Student: The target is the ribosome-associated translation inhibitor RaiA from the Parcubacteria group: MNITISAKDFDLTPSIKEYVEEKLGKLERFSKNILRIGVELDVDHSAHQGLIHRIEVWAYMPGKTLQAGLKAEHMREAIDLVYPKIERQIVDHERKTRDRQRGTRV

The starting nanobody, numbered sequentially along its chain, is: QVQLQESGGGLVQAGGSLRLSCAASGSLSNVEYMGWYRQAPGKQREFVAISSEYSIDYAGSVKGRFTISRDNAKNTVYLQMNSLEPEDTAVYYCNVYKDDTVYWGQGTQVTVSA

Modelled complex:
Amino acid sequence: MNITISAKDFDLTPSIKEYVEEKLGKLERFSKNILRIGVELDVDHSAHQGLIHRIEVWAYMPGKTLQAGLKAEHMREAIDLVYPKIERQIVDHERKTRDRQRGTRV
Amino acid sequence: QVQLQESGGGLVQAGGSLRLSCAASGSLSNVEYMGWYRQAPGKQREFVAISSEYSIDYAGSVKGRFTISRDNAKNTVYLQMNSLEPEDTAVYYCNVYKDDTVYWGQGTQVTVSA
């Protein structure tokens, strides 16, 4: 699985990089058509006393890019919680693709 | 709104088992995922298990020993914890993701003695 990670206003440590790659690498079990996974990690400094960790994930598919993101109190939680969001989109995309193929034959 | 309450924590000797329950005060219909986290003293809250419509995932340290499940009729999420070790000592929190919001419970203490 080709996973690229960028960070803005967040210290991308080796441990966070490994956690992202381990968690999101499991997405390939839902589709063999994923060309690349893009990940952006950030901290939202706009909150007066709190830091909000933000993640965005892009799954690049032939002819379509799927995207999910969220904010969490801690970055590892953001990584955990974005996974089912992007998983759902990949599964729905694969089902839609199969249905379109069957509809063409009927 | 969803409110969550964990129960089933307690003191157990190493090698023992516990079953945690997480009761929801609202409907669990249209829940995108449900999960368990834990926090040991002086540490950041860490992932334990998560269940979605399509998959279940576990932290490597608990895989094979812990099982997440749910009973929609009872609006309840479970964590069966087997072969407990002292390193499993923590406050355990459940969570639910519904309507773009993550809901957290108040936590239940699990203590595993040597």

Tutor: All structures and effects on binding here are computational predictions, not measurements.

Student: What does the first step, D57T in the binder's CDR2, do?

Tutor: It is predicted to bind more weakly. Asp57 forms salt bridges with the target's Lys23 and Lys26, and with threonine there is no reliable binding pose. The likely cause is the loss of a negative charge facing those lysines. The starting sequence remains the working design.

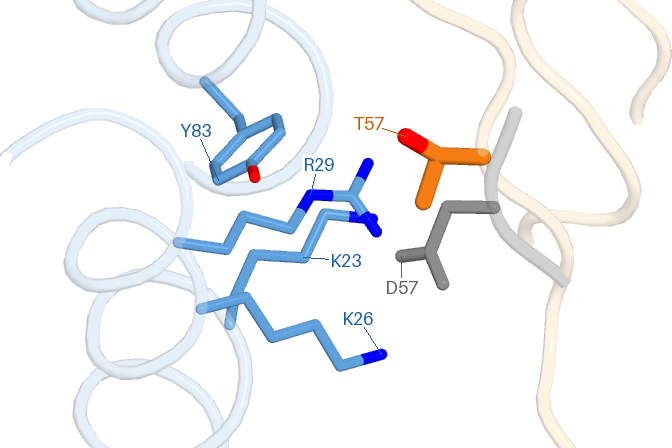
D57T near the target's Lys23, Lys26, Arg29 and Tyr83, with the old side chain gray, the new one orange and target residues blue. Dashes in these pictures mark polar contacts in a single prediction; the description keeps to bonds found in a majority of the models.

Student: What about I50V and S55G together, both in CDR2?

Tutor: Predicted affinity is lower, so neither is kept. Ile50 rests on the target's Pro84, and Ser55 hydrogen-bonds to its Glu87. Valine is shorter and glycine has no hydroxyl, so either contact could suffer, but the variant's placement is too uncertain to tell.

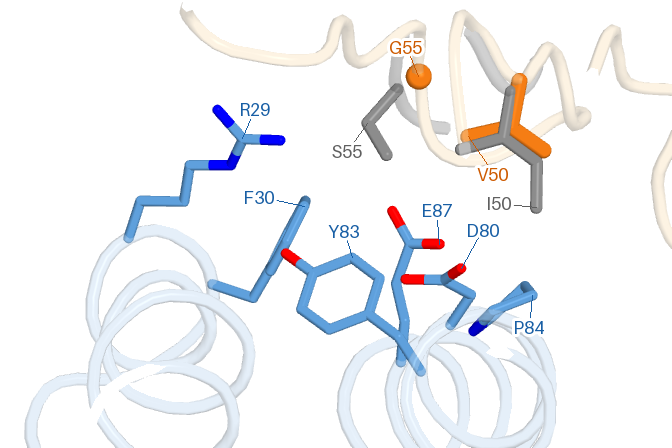
I50V and S55G laid onto the earlier design's pose, near the target's Asp80, Tyr83, Pro84 and Glu87.

Student: And Y97L, in CDR3?

Tutor: That is predicted to bind much more tightly, and it becomes the working design. Tyr97 packs against the target's Lys85 and hydrogen-bonds to it. Leucine keeps only the packing, while the binder's Glu53 gains a salt bridge to the target's Arg88. Perhaps the smaller side chain fits the lysine's hydrocarbon stem better and lets neighbouring loops settle.

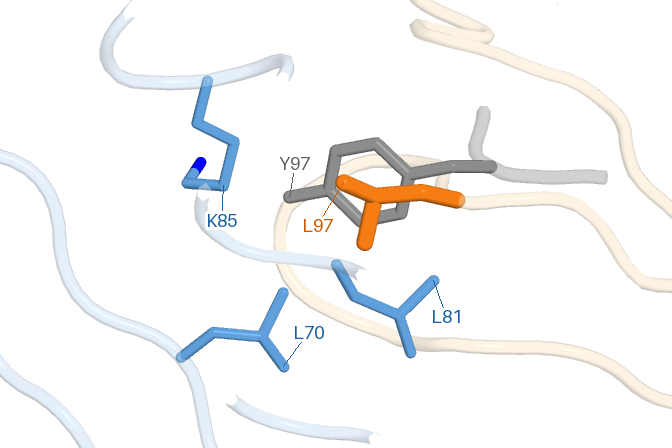
Y97L beside the target's Leu70, Leu81 and Lys85.

Student: How does S55R fare?

Tutor: It is predicted to be very damaging and is dropped. Ser55's hydrogen bond to the target's Glu87 gives way to a complex with no dependable arrangement. Arginine could in principle pair with glutamate, but it may be too long for a spot that serine already reaches.

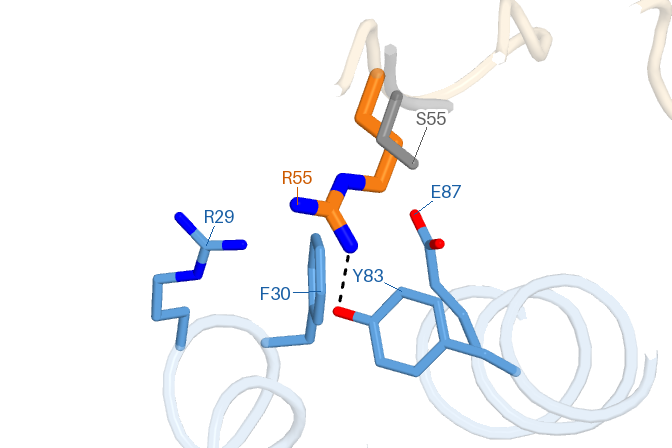
S55R among the target's Arg29, Phe30, Tyr83 and Glu87.

Student: What happens with D57G?

Tutor: Predicted affinity is far lower, so Asp57 stays. Glycine removes the side chain that pairs with the target's Lys23 and Lys26, and no convincing pose emerges. As with threonine, the missing charge is a plausible cause, and extra backbone flexibility may add to the cost.

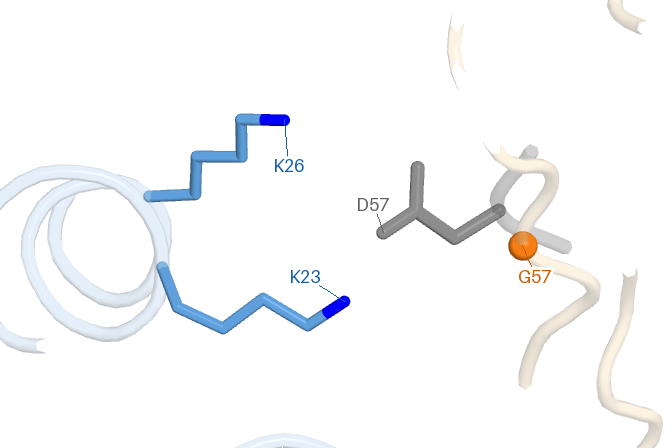
D57G opposite the target's Lys23 and Lys26.

Student: Next is Y33R, in CDR1.

Tutor: This variant is predicted to bind much more weakly and is set aside. Tyr33 lies against the target's Leu81 and Pro84, whereas the arginine version cannot be placed with confidence. That nonpolar patch probably offers little to compensate for burying a charge.

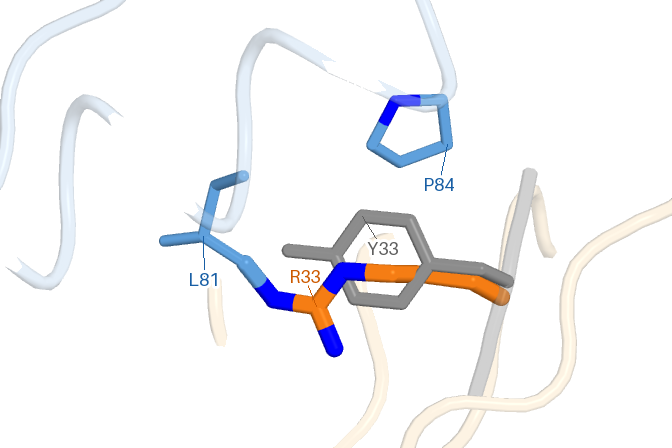
Y33R next to the target's Leu81 and Pro84.

Student: What does S55H give?

Tutor: A much lower predicted affinity, so serine stays. Histidine can form hydrogen bonds, yet the variant has no trustworthy pose in which to replace serine's link to the target's Glu87. Taken with arginine, this suggests there is little room here.

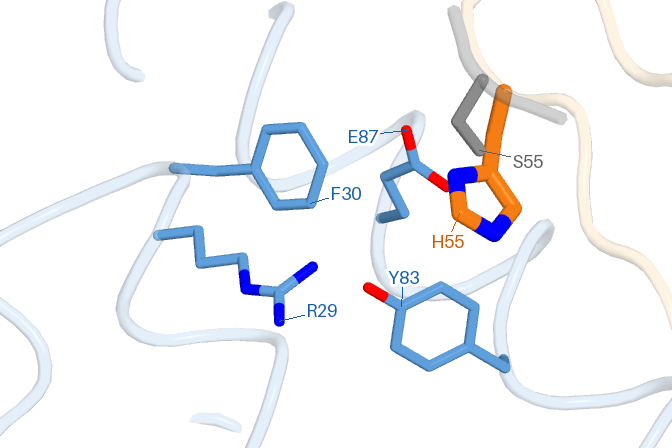
S55H with the target's Arg29, Phe30, Tyr83 and Glu87.

Student: How about L97F?

Tutor: It is predicted to bind more weakly, and leucine is retained. Phenylalanine still touches the target's Lys85 and also reaches its Leu70, but the salt bridge from the binder's Glu53 to Arg88 disappears. That bridge is absent with tyrosine too, so a ring here may shift how the binder sits.

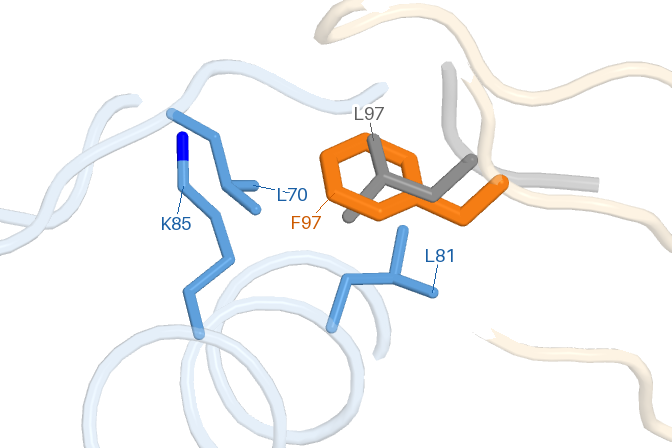
L97F near the target's Leu70, Leu81 and Lys85.

Student: And N95L, also in CDR3?

Tutor: The substitution is predicted to be highly damaging and is not kept. Asparagine and leucine both merely graze the target's Leu81, and the binder's Tyr33 even gains a hydrogen bond to that residue's backbone. The contacts don't explain the loss.

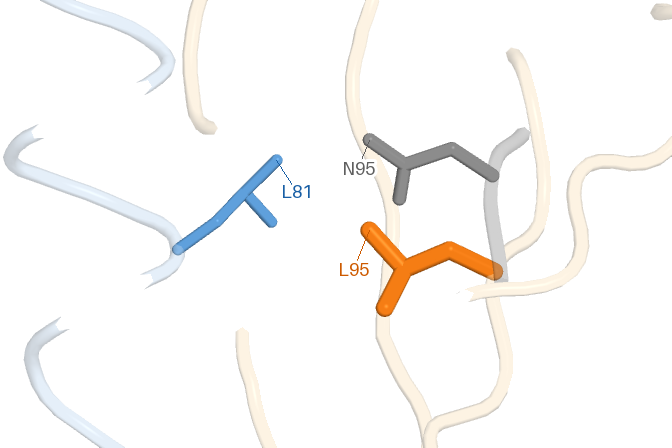
N95L beside the target's Leu81.

Student: What is the result for Y33D?

Tutor: Predicted affinity is much lower, so the working design is unchanged. Tyrosine's packing on the target's Leu81 and Pro84 is replaced by an uncertain pose. Charges of both signs fare badly here, which fits a surface that prefers a nonpolar partner.

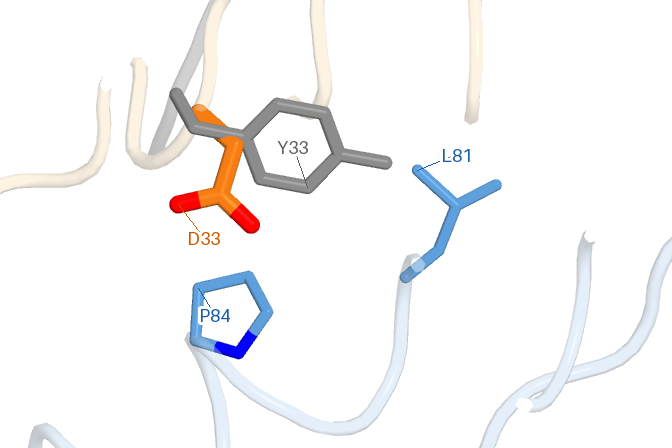
Y33D laid onto the earlier design's pose, by the target's Leu81 and Pro84.

Student: What if N95W is combined with V102T in CDR3?

Tutor: The pair is predicted to bind more weakly and is discarded. Trp95 packs on the target's Leu81, which asparagine only brushes, but Thr102 loses valine's hold on it, and the binder's Tyr33 loses it too. The target's Arg88 gains a salt bridge from Glu32 while losing the binder's Glu53 and Tyr54, and Leu97 reaches the target's Pro84. Tryptophan's bulk or threonine's polarity could be responsible.

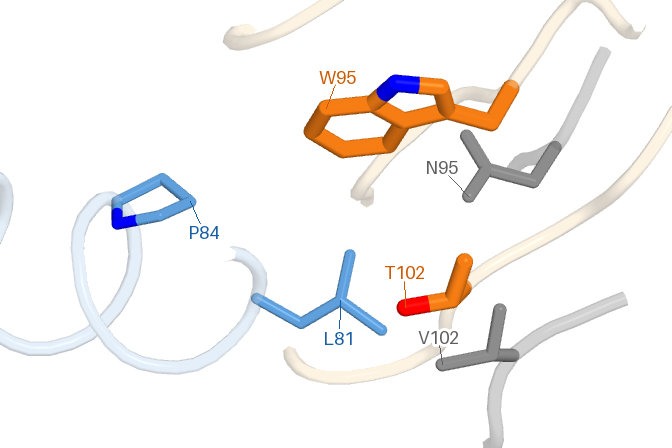
N95W and V102T near the target's Leu81 and Pro84.

Student: And E53Q in CDR2 with L97A?

Tutor: Together they are predicted to be damaging, so neither is carried forward. Glu53's salt bridge to the target's Arg88 fades to a glancing contact with neutral glutamine, and alanine no longer reaches the target's Lys85 as leucine does. The binder's Val102 picks up the target's Leu70, apparently too little to compensate. Either loss could matter.

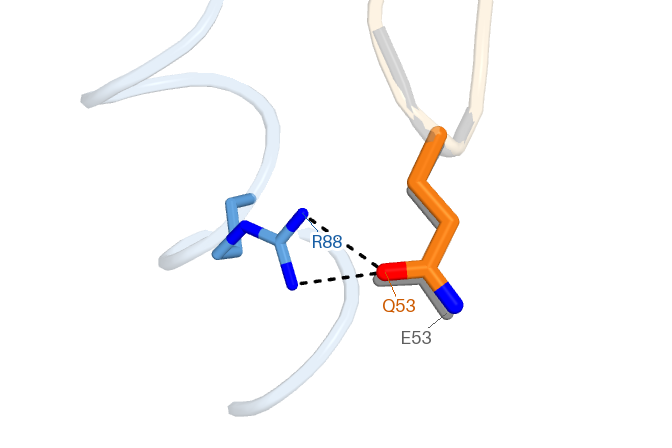
E53Q facing the target's Arg88.

Student: What comes of K98L with V102I, both in CDR3?

Tutor: Predicted affinity is higher, and both enter the working design. Position 98 makes no lasting target contact with either side chain. Ile102 packs on the target's Leu81 as valine does, and the binder's Glu32 gains a salt bridge to Arg88. Isoleucine may fill the space better, or removing lysine may help near a positively charged surface; this step cannot separate the two.

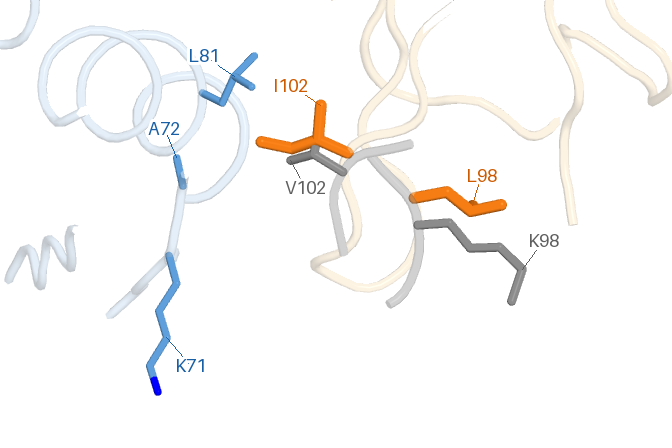
V102I and K98L, with the target's Lys71, Ala72 and Leu81.

Student: Then E32L, in CDR1?

Tutor: It is predicted to bind more tightly and is adopted. Glu32 both packs against the target's Arg88 and forms a salt bridge with it. Leucine keeps the packing, and the binder's Asn30 gains a hydrogen bond to that arginine. With Glu53 already supplying a negative partner, a nonpolar contact along the arginine's stem may be worth more than another charge.

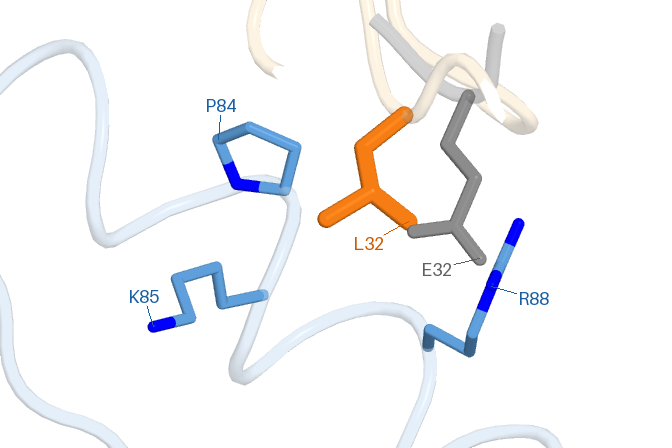
E32L near the target's Pro84, Lys85 and Arg88.

Student: How does Y54V in CDR2 turn out?

Tutor: Predicted affinity is lower, so tyrosine stays. Both side chains touch the target's Phe30, Glu87 and Val91, but a backbone hydrogen bond to Glu87 is lost, as is the contact between the binder's Ile102 and the target's Ala72. Valine probably covers this patch less fully than a broad ring.

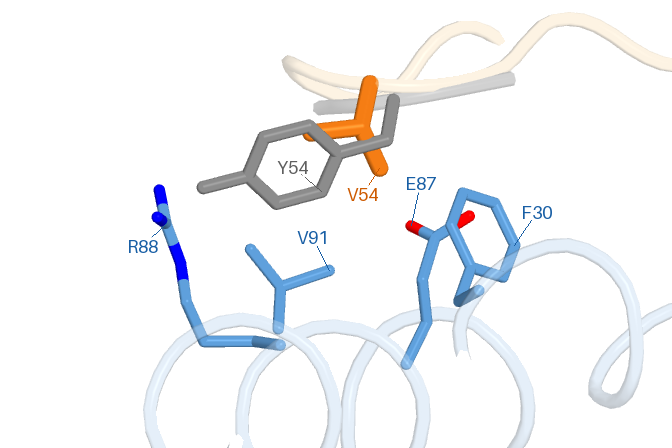
Y54V among the target's Phe30, Glu87, Arg88 and Val91.

Student: What about Y33L together with S55G?

Tutor: That combination is predicted to bind more weakly and is left behind. Leu33 preserves tyrosine's packing on the target's Leu81 and Pro84, but Gly55 gives up the hydrogen bond to Glu87, and the binder's Glu53 loses Arg88. New packing appears from the binder's Leu32, Ile50 and Ile102 onto Lys85, Asp80 and Leu70, respectively. The lost polar contacts may outweigh it, though neither substitution is tested alone.

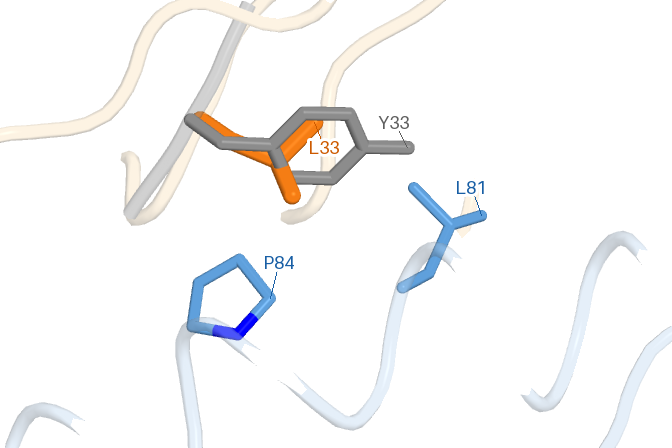
Y33L against the target's Leu81 and Pro84.

Student: And S52R in CDR2 with I102V?

Tutor: Predicted affinity is far lower, and both are rejected. Ser52 touches the target's Pro84 and hydrogen-bonds to Glu87. Arginine keeps Pro84, adds Tyr83 and makes a salt bridge with Glu87, while the binder's Tyr54 gains a hydrogen bond to the target's Arg95. Val102 keeps Leu81 but loses isoleucine's contact with Ala72. The contacts alone don't account for so large a drop, although crowding by arginine is possible.

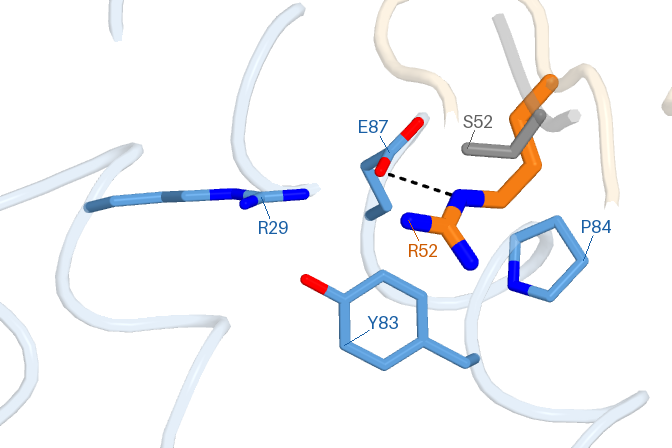
S52R near the target's Arg29, Tyr83, Pro84 and Glu87.

Student: What do Y33A, S52T and I56K do together?

Tutor: They are predicted to bind much more tightly, and all three join the working design. Ala33 keeps the target's Pro84 but lets go of Leu81. Thr52 retains serine's contact with Pro84 and hydrogen bond to Glu87. Lys56, in CDR2, just skims the target's Arg29, where isoleucine has no stable contact. The binder's Phe47 and Asp57 now pack on the target's Lys23 and Lys26, respectively. Removing the ring might let the binder sit closer, but no single substitution can be credited.

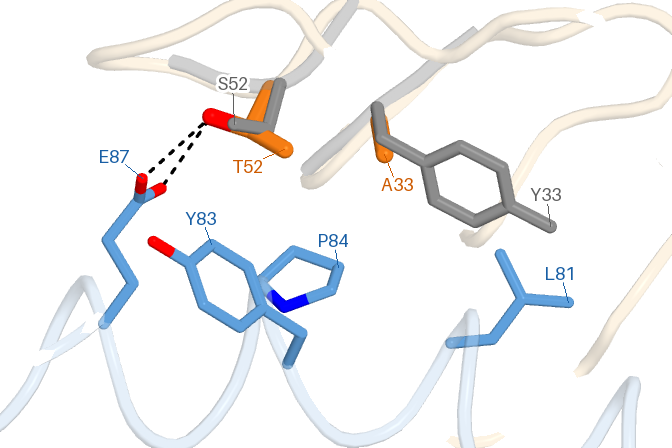
S52T and Y33A, with the target's Leu81, Tyr83, Pro84 and Glu87.

Student: Which design is best overall?

Tutor: This last one, which is predicted to bind far more tightly than the start, with a confidently modelled interface. It carries E32L, Y33A, S52T, I56K, Y97L, K98L and V102I: QVQLQESGGGLVQAGGSLRLSCAASGSLSNVLAMGWYRQAPGKQREFVAISTEYSKDYAGSVKGRFTISRDNAKNTVYLQMNSLEPEDTAVYYCNVLLDDTIYWGQGTQVTVSA

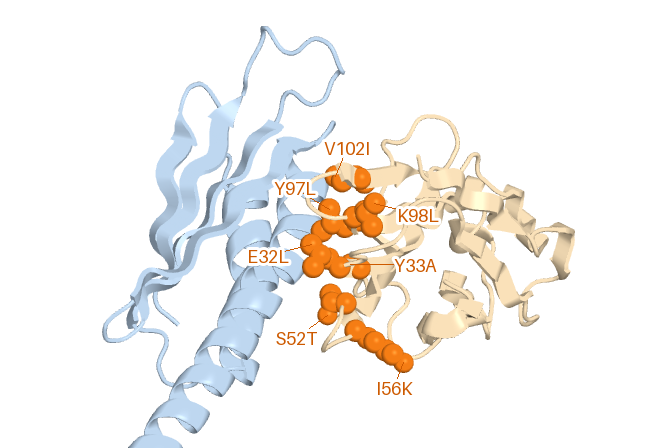
The final complex, with the target pale blue, the binder pale orange and side chains that differ from the start as orange spheres.

Student: So what does this target want from a binder?

Tutor: The predictions favor nonpolar contacts along the target's helix from Leu81 to Val91, combined with well-placed polar partners. On the binder, that means Ala33 and Ile50 against Pro84, Leu97 against Leu81 and Lys85, Ile102 against Ala72 and Leu81, Leu32 along Arg88, and Tyr54 over Phe30 and Val91.

They also favor small hydroxyl side chains at binder positions 52 and 55 for the target's Glu87, and acidic ones at 57 for Lys23 and Lys26 and at 53 for Arg88. The binder's framework residues Tyr37, Arg45 and Phe47 engage the target's Glu73, Glu77 and Asp80, though no step tests them.

The predictions argue against a charge at binder position 33, bulk at 55, aromatic rings at 97, shrinking Tyr54 and removing the charge at 57. Arginine at 52 and large nonpolar residues at 95 also look unfavorable, with less clear reasons.